The target is an aldehyde-activating protein from Alphaproteobacteria.

Target sequence: MSQSETRGGGCLCGKIRYSVPSEPAGVVVCHCEDCQKQTASAFSLIAIYQQADVAVQGECSVFETTGASGSPVQRNFCGNCGSPIYSETHSGREAGLAFLKAGTLDDVSDLAPTAHFWVSSKQPWVQLPEGAVAIPKE

Starting minibinder sequence: QSAEEIRRSYDLLKLQFKRFAERNPGVSENDITKAQFEEIIKELVRDHPEYSEEMIEFALILHLAALAQ

Structure prediction before any mutation:
Amino acid sequence: MSQSETRGGGCLCGKIRYSVPSEPAGVVVCHCEDCQKQTASAFSLIAIYQQADVAVQGECSVFETTGASGSPVQRNFCGNCGSPIYSETHSGREAGLAFLKAGTLDDVSDLAPTAHFWVSSKQPWVQLPEGAVAIPKE
Amino acid sequence: QSAEEIRRSYDLLKLQFKRFAERNPGVSENDITKAQFEEIIKELVRDHPEYSEEMIEFALILHLAALAQ
């Protein structure tokens, strides 16, 4: 088992910090309306990690919603500054996965997304890369 | 892996989740156990020798990420 370098991340105010491996298991974009609202942006960039590899310092606040797919989603954010940090579902936890909001990583310049979800609600002025994996309703 | 291969394996995985739930009362893709996750992977590997286990696991990871949004 090779050891990866780590990268850090956290909320705007610094009360929440985390450390993860430099290389995620995957990087994806979600264009659903809930992601647009939660991130206050045209979409959400998600970095996927194994739960065991994520080290979090500080306490997140939790907001539970029914996500765009109909799944219950626990949305973890900084209660002081509002930065969304990661989301969780039961099935994701059973699979040992963590879904980080990649915009909170200190450096995302090398994390190109593999897939785009919910492109049916994508803002019309956002252009996907040619040949991108695009999934209309998920 | 090509985008077409990723998309195709993703579509197959979603279908297999639906069929697994139909065969198992009380199961939903939102509430699977680790054992059920492993069982679905084994079924897909058996039924789709054109895909590696790693590709099937990757497609499942993408699906679970989509459910977490």

Every structure and binding outcome here is a computed prediction, with no affinity measurement behind it.

The first variant carries Arg7→Met in the binder's first helix, where the arginine lies against target Ile135 and hydrogen-bonds to the backbone of target Ala134. The predicted effect is neutral, so the starting design remains the parent, the best design so far and the one that receives the next mutation. Methionine settles on target Val133, and this nonpolar contact may offset what is lost.

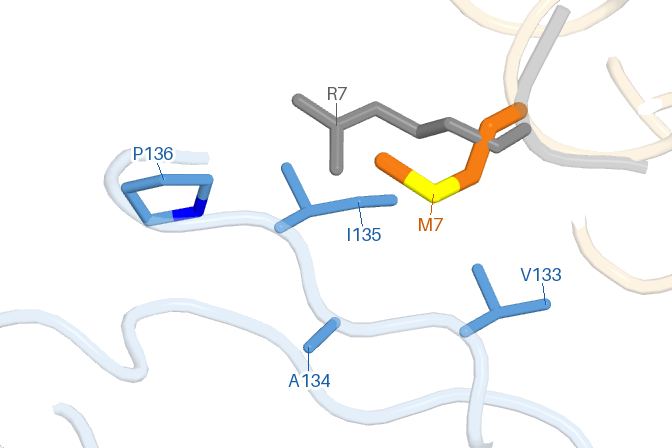
Arg7→Met beside target Val133, Ala134 and Ile135, with the old side chain gray, the new one orange and target residues blue. Only one of the repeated predictions is pictured each time, with dashes for its possible hydrogen bonds; the text counts only contacts that most of the models share.

Next, Ile61→Leu is paired with Gln69→Glu. Ile61, in the third helix, touches target Ile48, while the terminal Gln69 sits against target Cys30, Cys35 and Ile46 and hydrogen-bonds to Lys101 and Arg75. The pair underperforms in silico. Leucine adds target Ala25 and Leu97, and glutamate makes a salt bridge with Lys101, but binder Phe58 loses target Thr114. Partly burying a charge may be costly, although neither mutation can be blamed separately.

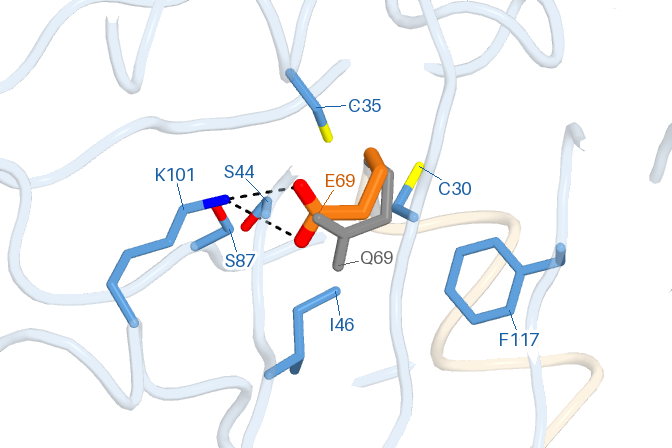
Gln69→Glu among target Cys30, Cys35, Ile46 and Lys101.

Tyr10→Ser replaces a first-helix ring that rests on target Phe117, Ile135 and Glu138. The variant is a poorer predicted binder. Serine only grazes Ile135, and is probably too short to cover the surface that tyrosine spans.

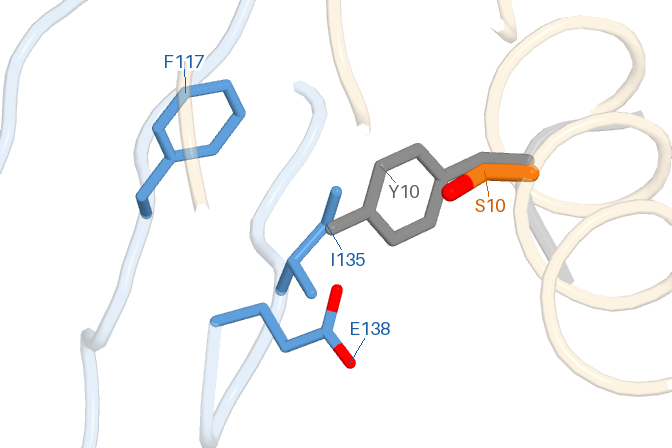
Tyr10→Ser with target Phe117, Ile135 and Glu138.

One helical turn along, Lys14→Ser changes a residue that forms a salt bridge with target Glu138. Predicted binding is essentially unchanged. Serine makes no lasting contact with the target, which suggests that this particular charge pair contributes little, as is common where water competes for both partners.

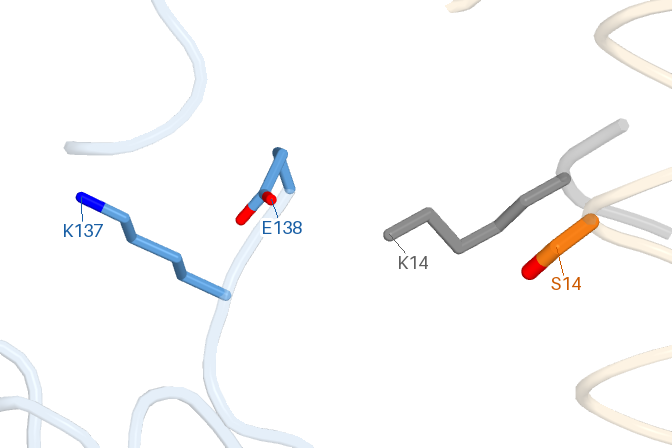
Lys14→Ser near target Lys137 and Glu138.

Ile32→Ser falls in the loop before the second helix, where isoleucine only brushes target His90, Ser91 and Glu94. The predicted effect is strongly negative, and the binder can no longer be placed reliably on the target. Such light contacts do not explain so large a loss. Perhaps the hydrophobic side chain holds the binder's own loop in shape.

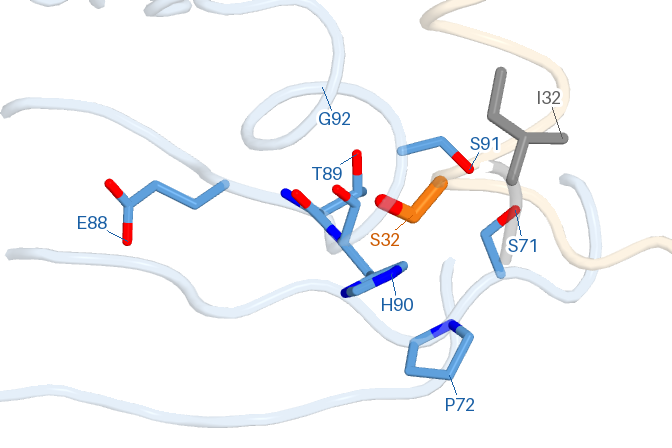
Ile32→Ser, overlaid on the parent's pose, near target Ser71, His90 and Ser91.

In the third helix, Leu62→Glu alters a side chain lying against target Phe117. This variant underperforms badly in silico, with no trustworthy model of the complex. A likely reason is that the carboxylate must shed water beside an aromatic ring that offers little in return.

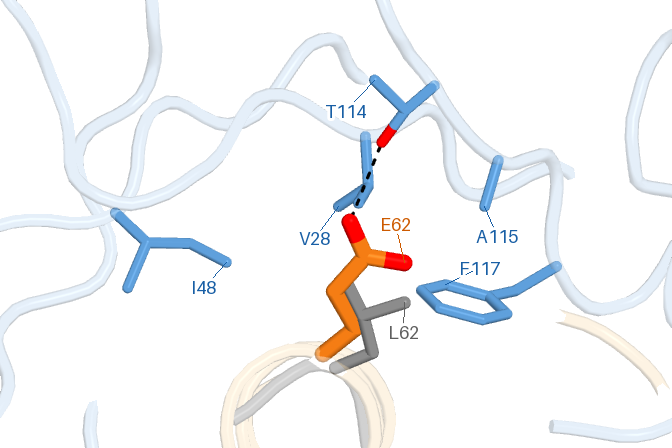
Leu62→Glu with target Thr114, Ala115 and Phe117.

Phe58→His, earlier in the same helix, exchanges the ring that leans on target Thr114. The variant performs about like the parent in silico and is not kept. Histidine makes only glancing contact with target Ala25 and Thr114, so close packing here appears dispensable.

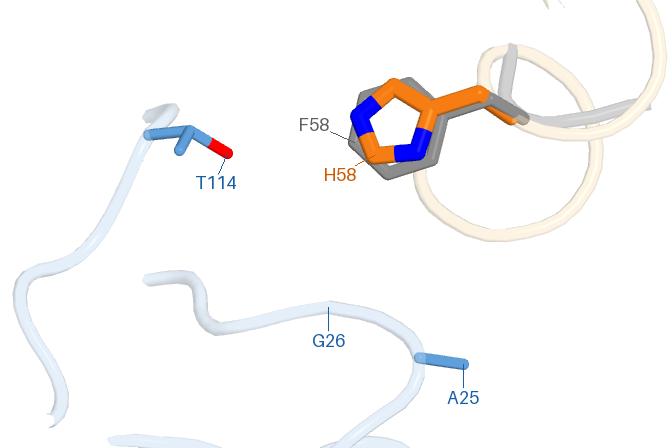
Phe58→His beside target Ala25, Gly26 and Thr114.

Near the start of the first helix, Ala3→Val enlarges a residue that skims target Gly131 and Val133. The result is a poorer predicted binder. Valine sits more snugly on both, but the binder's distant loop residues Glu29 and Asn30 lose hydrogen bonds to target Ser71 or Ser91. Extra bulk at this edge may shift the whole binder.

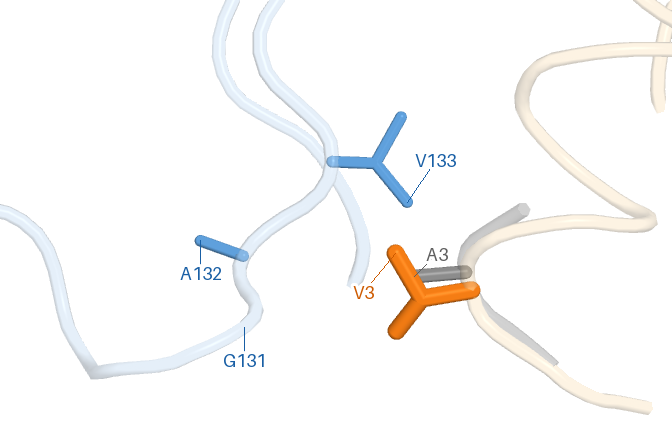
Ala3→Val next to target Gly131, Ala132 and Val133.

Ala68→Trp comes at the end of the third helix, where alanine touches target Phe99 and its backbone hydrogen-bonds to target Ser87. The predicted effect is severely negative. No dependable bound arrangement emerges, plausibly because an indole ring cannot fit a space suited to a methyl group.

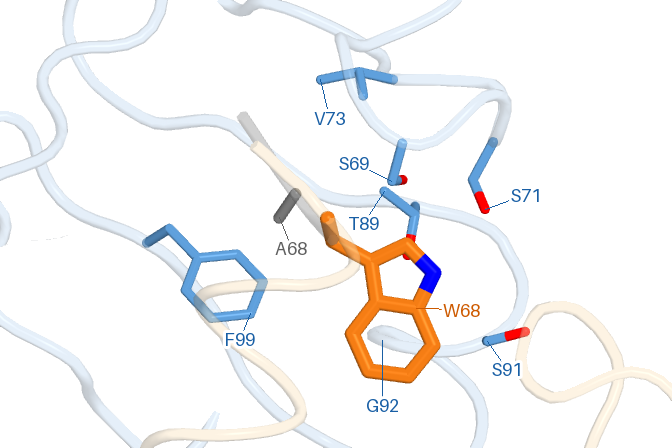
Ala68→Trp among target Val73, Thr89 and Phe99.

Leu64→Phe changes a third-helix residue nestled against target Ser91 and Leu97. It underperforms the parent in silico. The ring also reaches target Ala95, but binder Phe58 leaves target Thr114 and binder Gln69 loses its hydrogen bond to target Lys101. The larger side chain may gain its contact by displacing the helix.

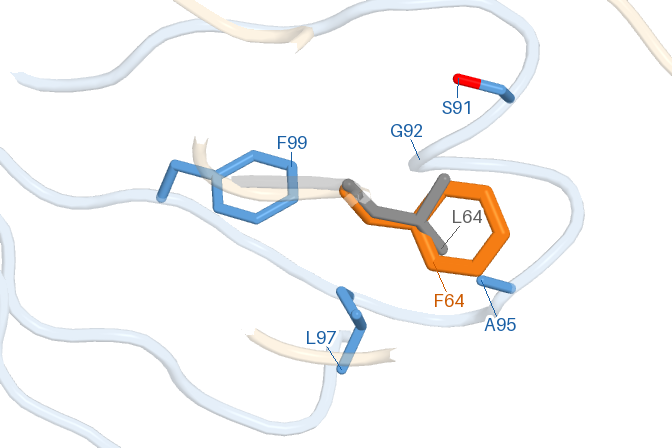
Leu64→Phe with target Ser91, Ala95 and Leu97.

In the second helix, Phe37→Gln replaces a ring resting on target Ala95. The predicted effect is positive, and this variant becomes the parent. Glutamine hydrogen-bonds to the backbone of target Ser91, while binder Arg7 gains contact with target Val133. An amide probably suits this spot because it can satisfy a backbone polar group, which a phenyl ring cannot.

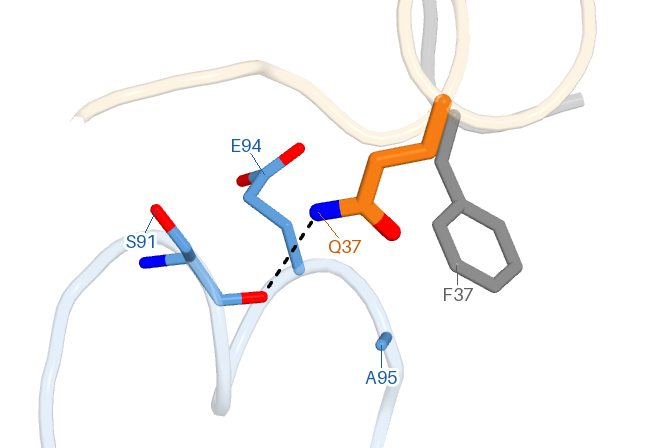
Phe37→Gln beside target Ser91, Glu94 and Ala95.

Ala3→Lys and Lys34→Phe are then made together. Ala3 lightly touches target Gly131 and Val133, while Lys34, in the second helix, lies against target Glu94 and bonds to it through the binder's backbone. The combination is a poorer predicted binder. Lys3 presses on both its neighbours and hydrogen-bonds to the backbone of target Glu130, and Phe34 covers target Glu94 and Ala95. However, the hydrogen bonds from binder positions 34 and 37 disappear. That may explain the decline, though the two mutations' shares are unknown.

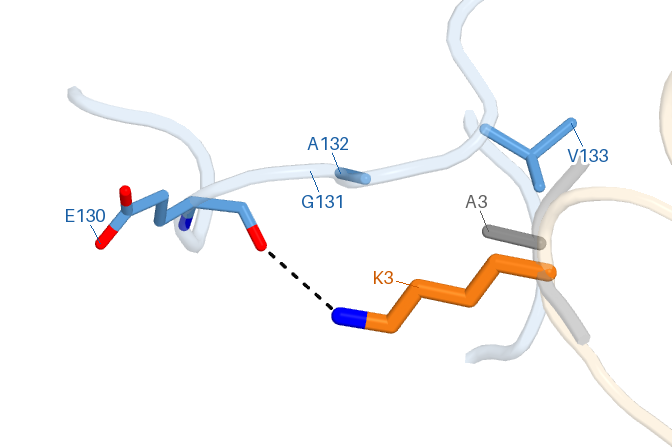
Ala3→Lys near target Glu130, Gly131 and Val133.

Ala66→Asn puts an amide where the third helix meets target Phe117 and Glu138. Its predicted effect is negative. Asparagine keeps those contacts and adds hydrogen bonds to target Trp118 and the Glu138 backbone, but binder His63 loses its bond to Glu138 and binder Ile61 parts from target Leu97. The new bonds apparently do not repay the disturbance.

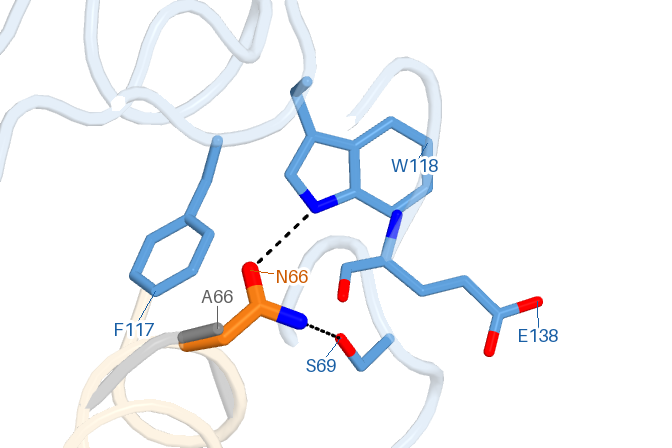
Ala66→Asn with target Phe117, Trp118 and Glu138.

Two loop mutations follow, Ile32→Leu and Ser52→Thr. In this parent the Ile32 backbone hydrogen-bonds to target Ser91, and Ser52 has no persistent target contact. The variant outperforms the parent in silico, and both mutations are carried forward. Leu32 only skirts target Ser91 and Glu94, and Thr52 still has no stable partner, so these contacts do not explain the gain. Binder Tyr10 does pick up target Glu138. A subtle change in loop shape is possible, but neither mutation can claim the credit alone.

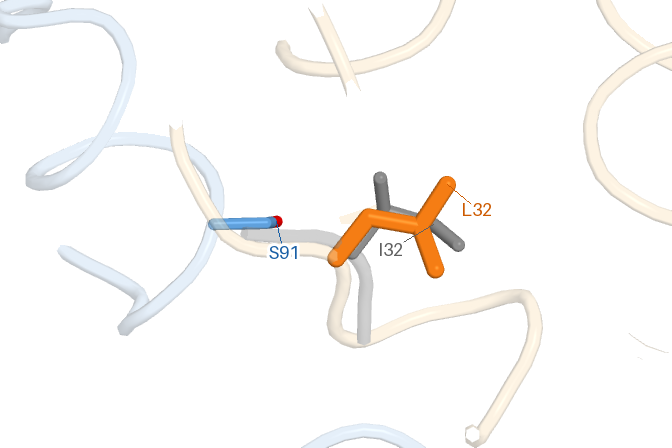
Ile32→Leu beside target Ser91.

Ala66→Pro returns to the alanine facing target Phe117 and Glu138. This is a poorer predicted binder than the new parent. Proline touches the same residues, yet binder Arg7 loses target Val133 and binder Asn30 trades its bonds to target Ser69 and Ser71 for one to Ser91. Lacking a backbone NH, proline probably distorts the helix.

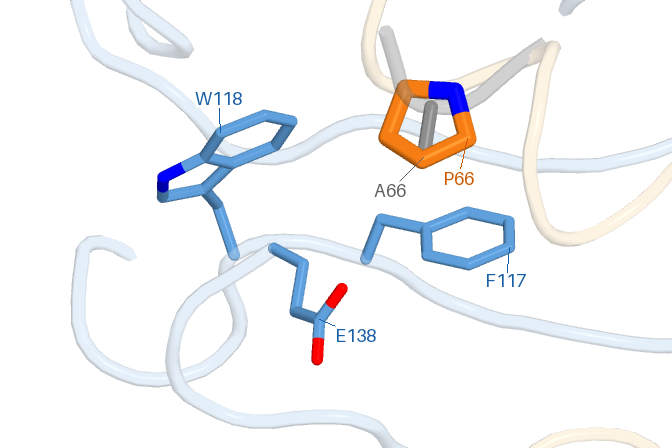
Ala66→Pro with target Phe117, Trp118 and Glu138.

At the same site against Phe117 and Glu138, Ala66→Trp introduces a much larger side chain. Predicted binding stays about level, and alanine is retained. Tryptophan extends to target Ser69, Trp118 and Lys137, hydrogen-bonding to the Lys137 backbone, while target Glu138 loses its contacts with binder Tyr10 and its salt bridge with binder Lys14. There seems to be room for bulk here, with gains and losses cancelling.

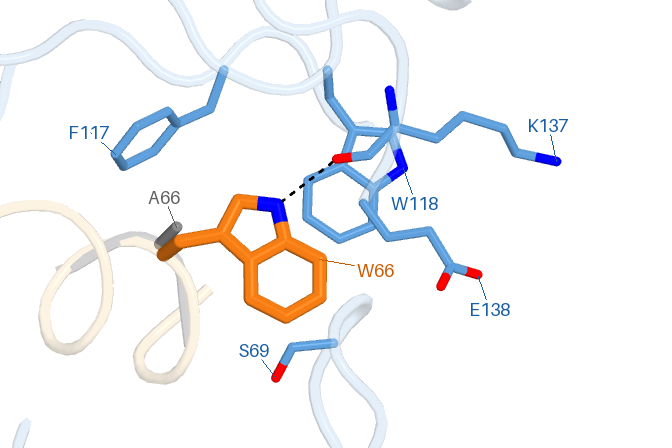
Ala66→Trp among target Ser69, Phe117, Trp118, Lys137 and Glu138.

Asp31→Glu and Thr33→Ser flank binder Leu32 in the loop. Asp31 touches and hydrogen-bonds to target His90, and Thr33 is just within reach of target Glu94. Together they have little predicted effect, and the parent stands. Glu31 loses the hydrogen bond and keeps only faint contacts, while Ser33 behaves like threonine. The His90 bond therefore looks nonessential.

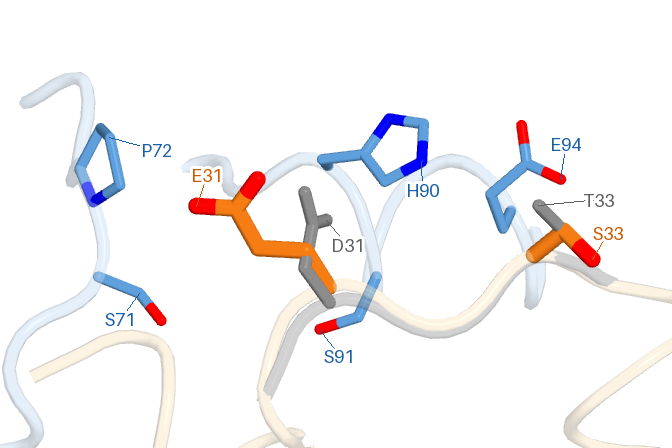
Asp31→Glu and Thr33→Ser near target His90, Ser91 and Glu94.

His63→Arg changes a third-helix residue that hydrogen-bonds to target Glu138. The variant is a better predicted binder and becomes the parent. Arginine forms both a salt bridge with Glu138 and a hydrogen bond to its backbone, which binder Lys14 now also reaches. A long, positively charged side chain plausibly suits this acidic last residue of the target chain, enough to outweigh the hydrogen bonds lost by binder Tyr10 and Gln69.

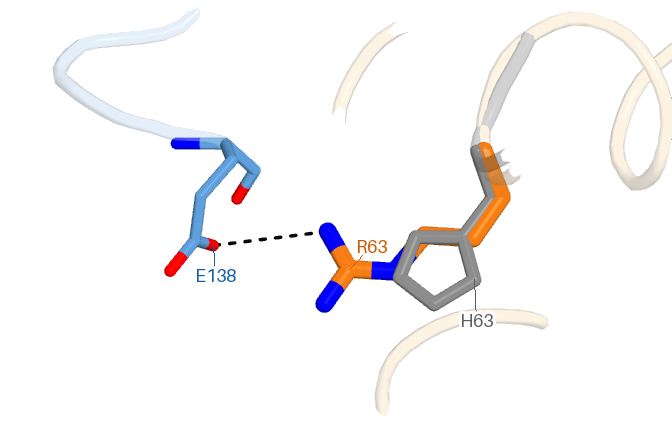
His63→Arg beside target Glu138.

Arg63→Gln is combined with Leu64→Phe, changing both the arginine paired with target Glu138 and the leucine against target Ser91 and Leu97. The variant underperforms by a wide margin in silico. Gln63 holds no regular target contact, and binder Tyr10 and Lys14 each lose an interaction with Glu138, although Phe64 adds target Ala95 and Phe99. Leu64→Phe is unfavorable alone in the starting design, and losing the charge pair probably compounds the damage.

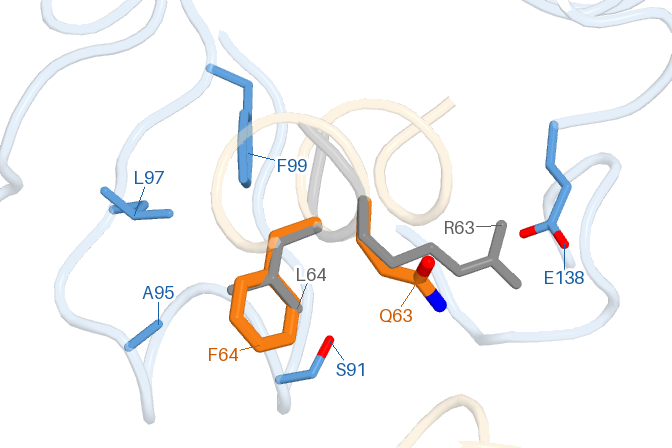
Arg63→Gln and Leu64→Phe with target Ser91, Leu97, Phe99 and Glu138.

The best design overall carries Ile32→Leu, Phe37→Gln, Ser52→Thr and His63→Arg. It is a far better predicted binder than the starting design, and its interface is modelled with confidence.

Final sequence: QSAEEIRRSYDLLKLQFKRFAERNPGVSENDLTKAQQEEIIKELVRDHPEYTEEMIEFALILRLAALAQ

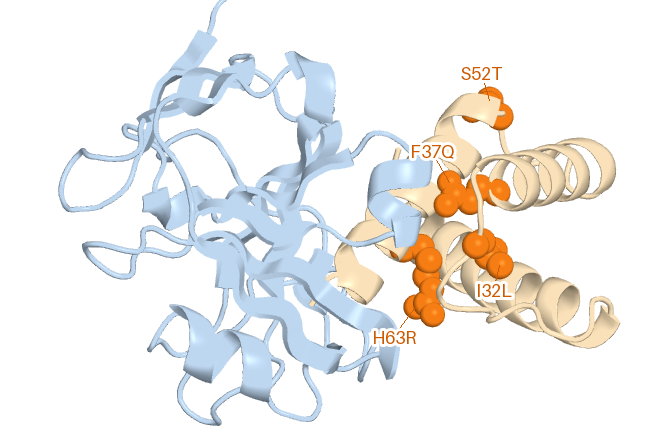
The final complex, with the target pale blue, the binder pale orange and side chains that differ from the start as orange spheres.

Against this target, the predictions favor a third helix with a closely fitted nonpolar face. Binder Ile61, Leu64, Ala65, Ala66 and Ala68 cover target Ile48, Leu97, Phe99 and Phe117, and binder Gln69 tucks against target Cys30, Cys35 and Ile46. Around that core they favor a large ring at binder position 10, arginine at 63 to meet target Glu138, and glutamine at 37 to bond to the backbone of target Ser91. Binder positions 32 and 62 are best kept hydrophobic, however modest their contacts look, whereas 7, 14, 31, 33 and 58 tolerate the substitutions tried.

The predictions disfavor extra bulk at binder positions 64 and 68, and probably at 3, as well as serine at 10 or 32 and a negative charge at 62. Position 66 accepts tryptophan without benefit but fares worse with asparagine or proline. Added local contacts often come with losses elsewhere, so each is best judged by what it does to the whole modelled interface.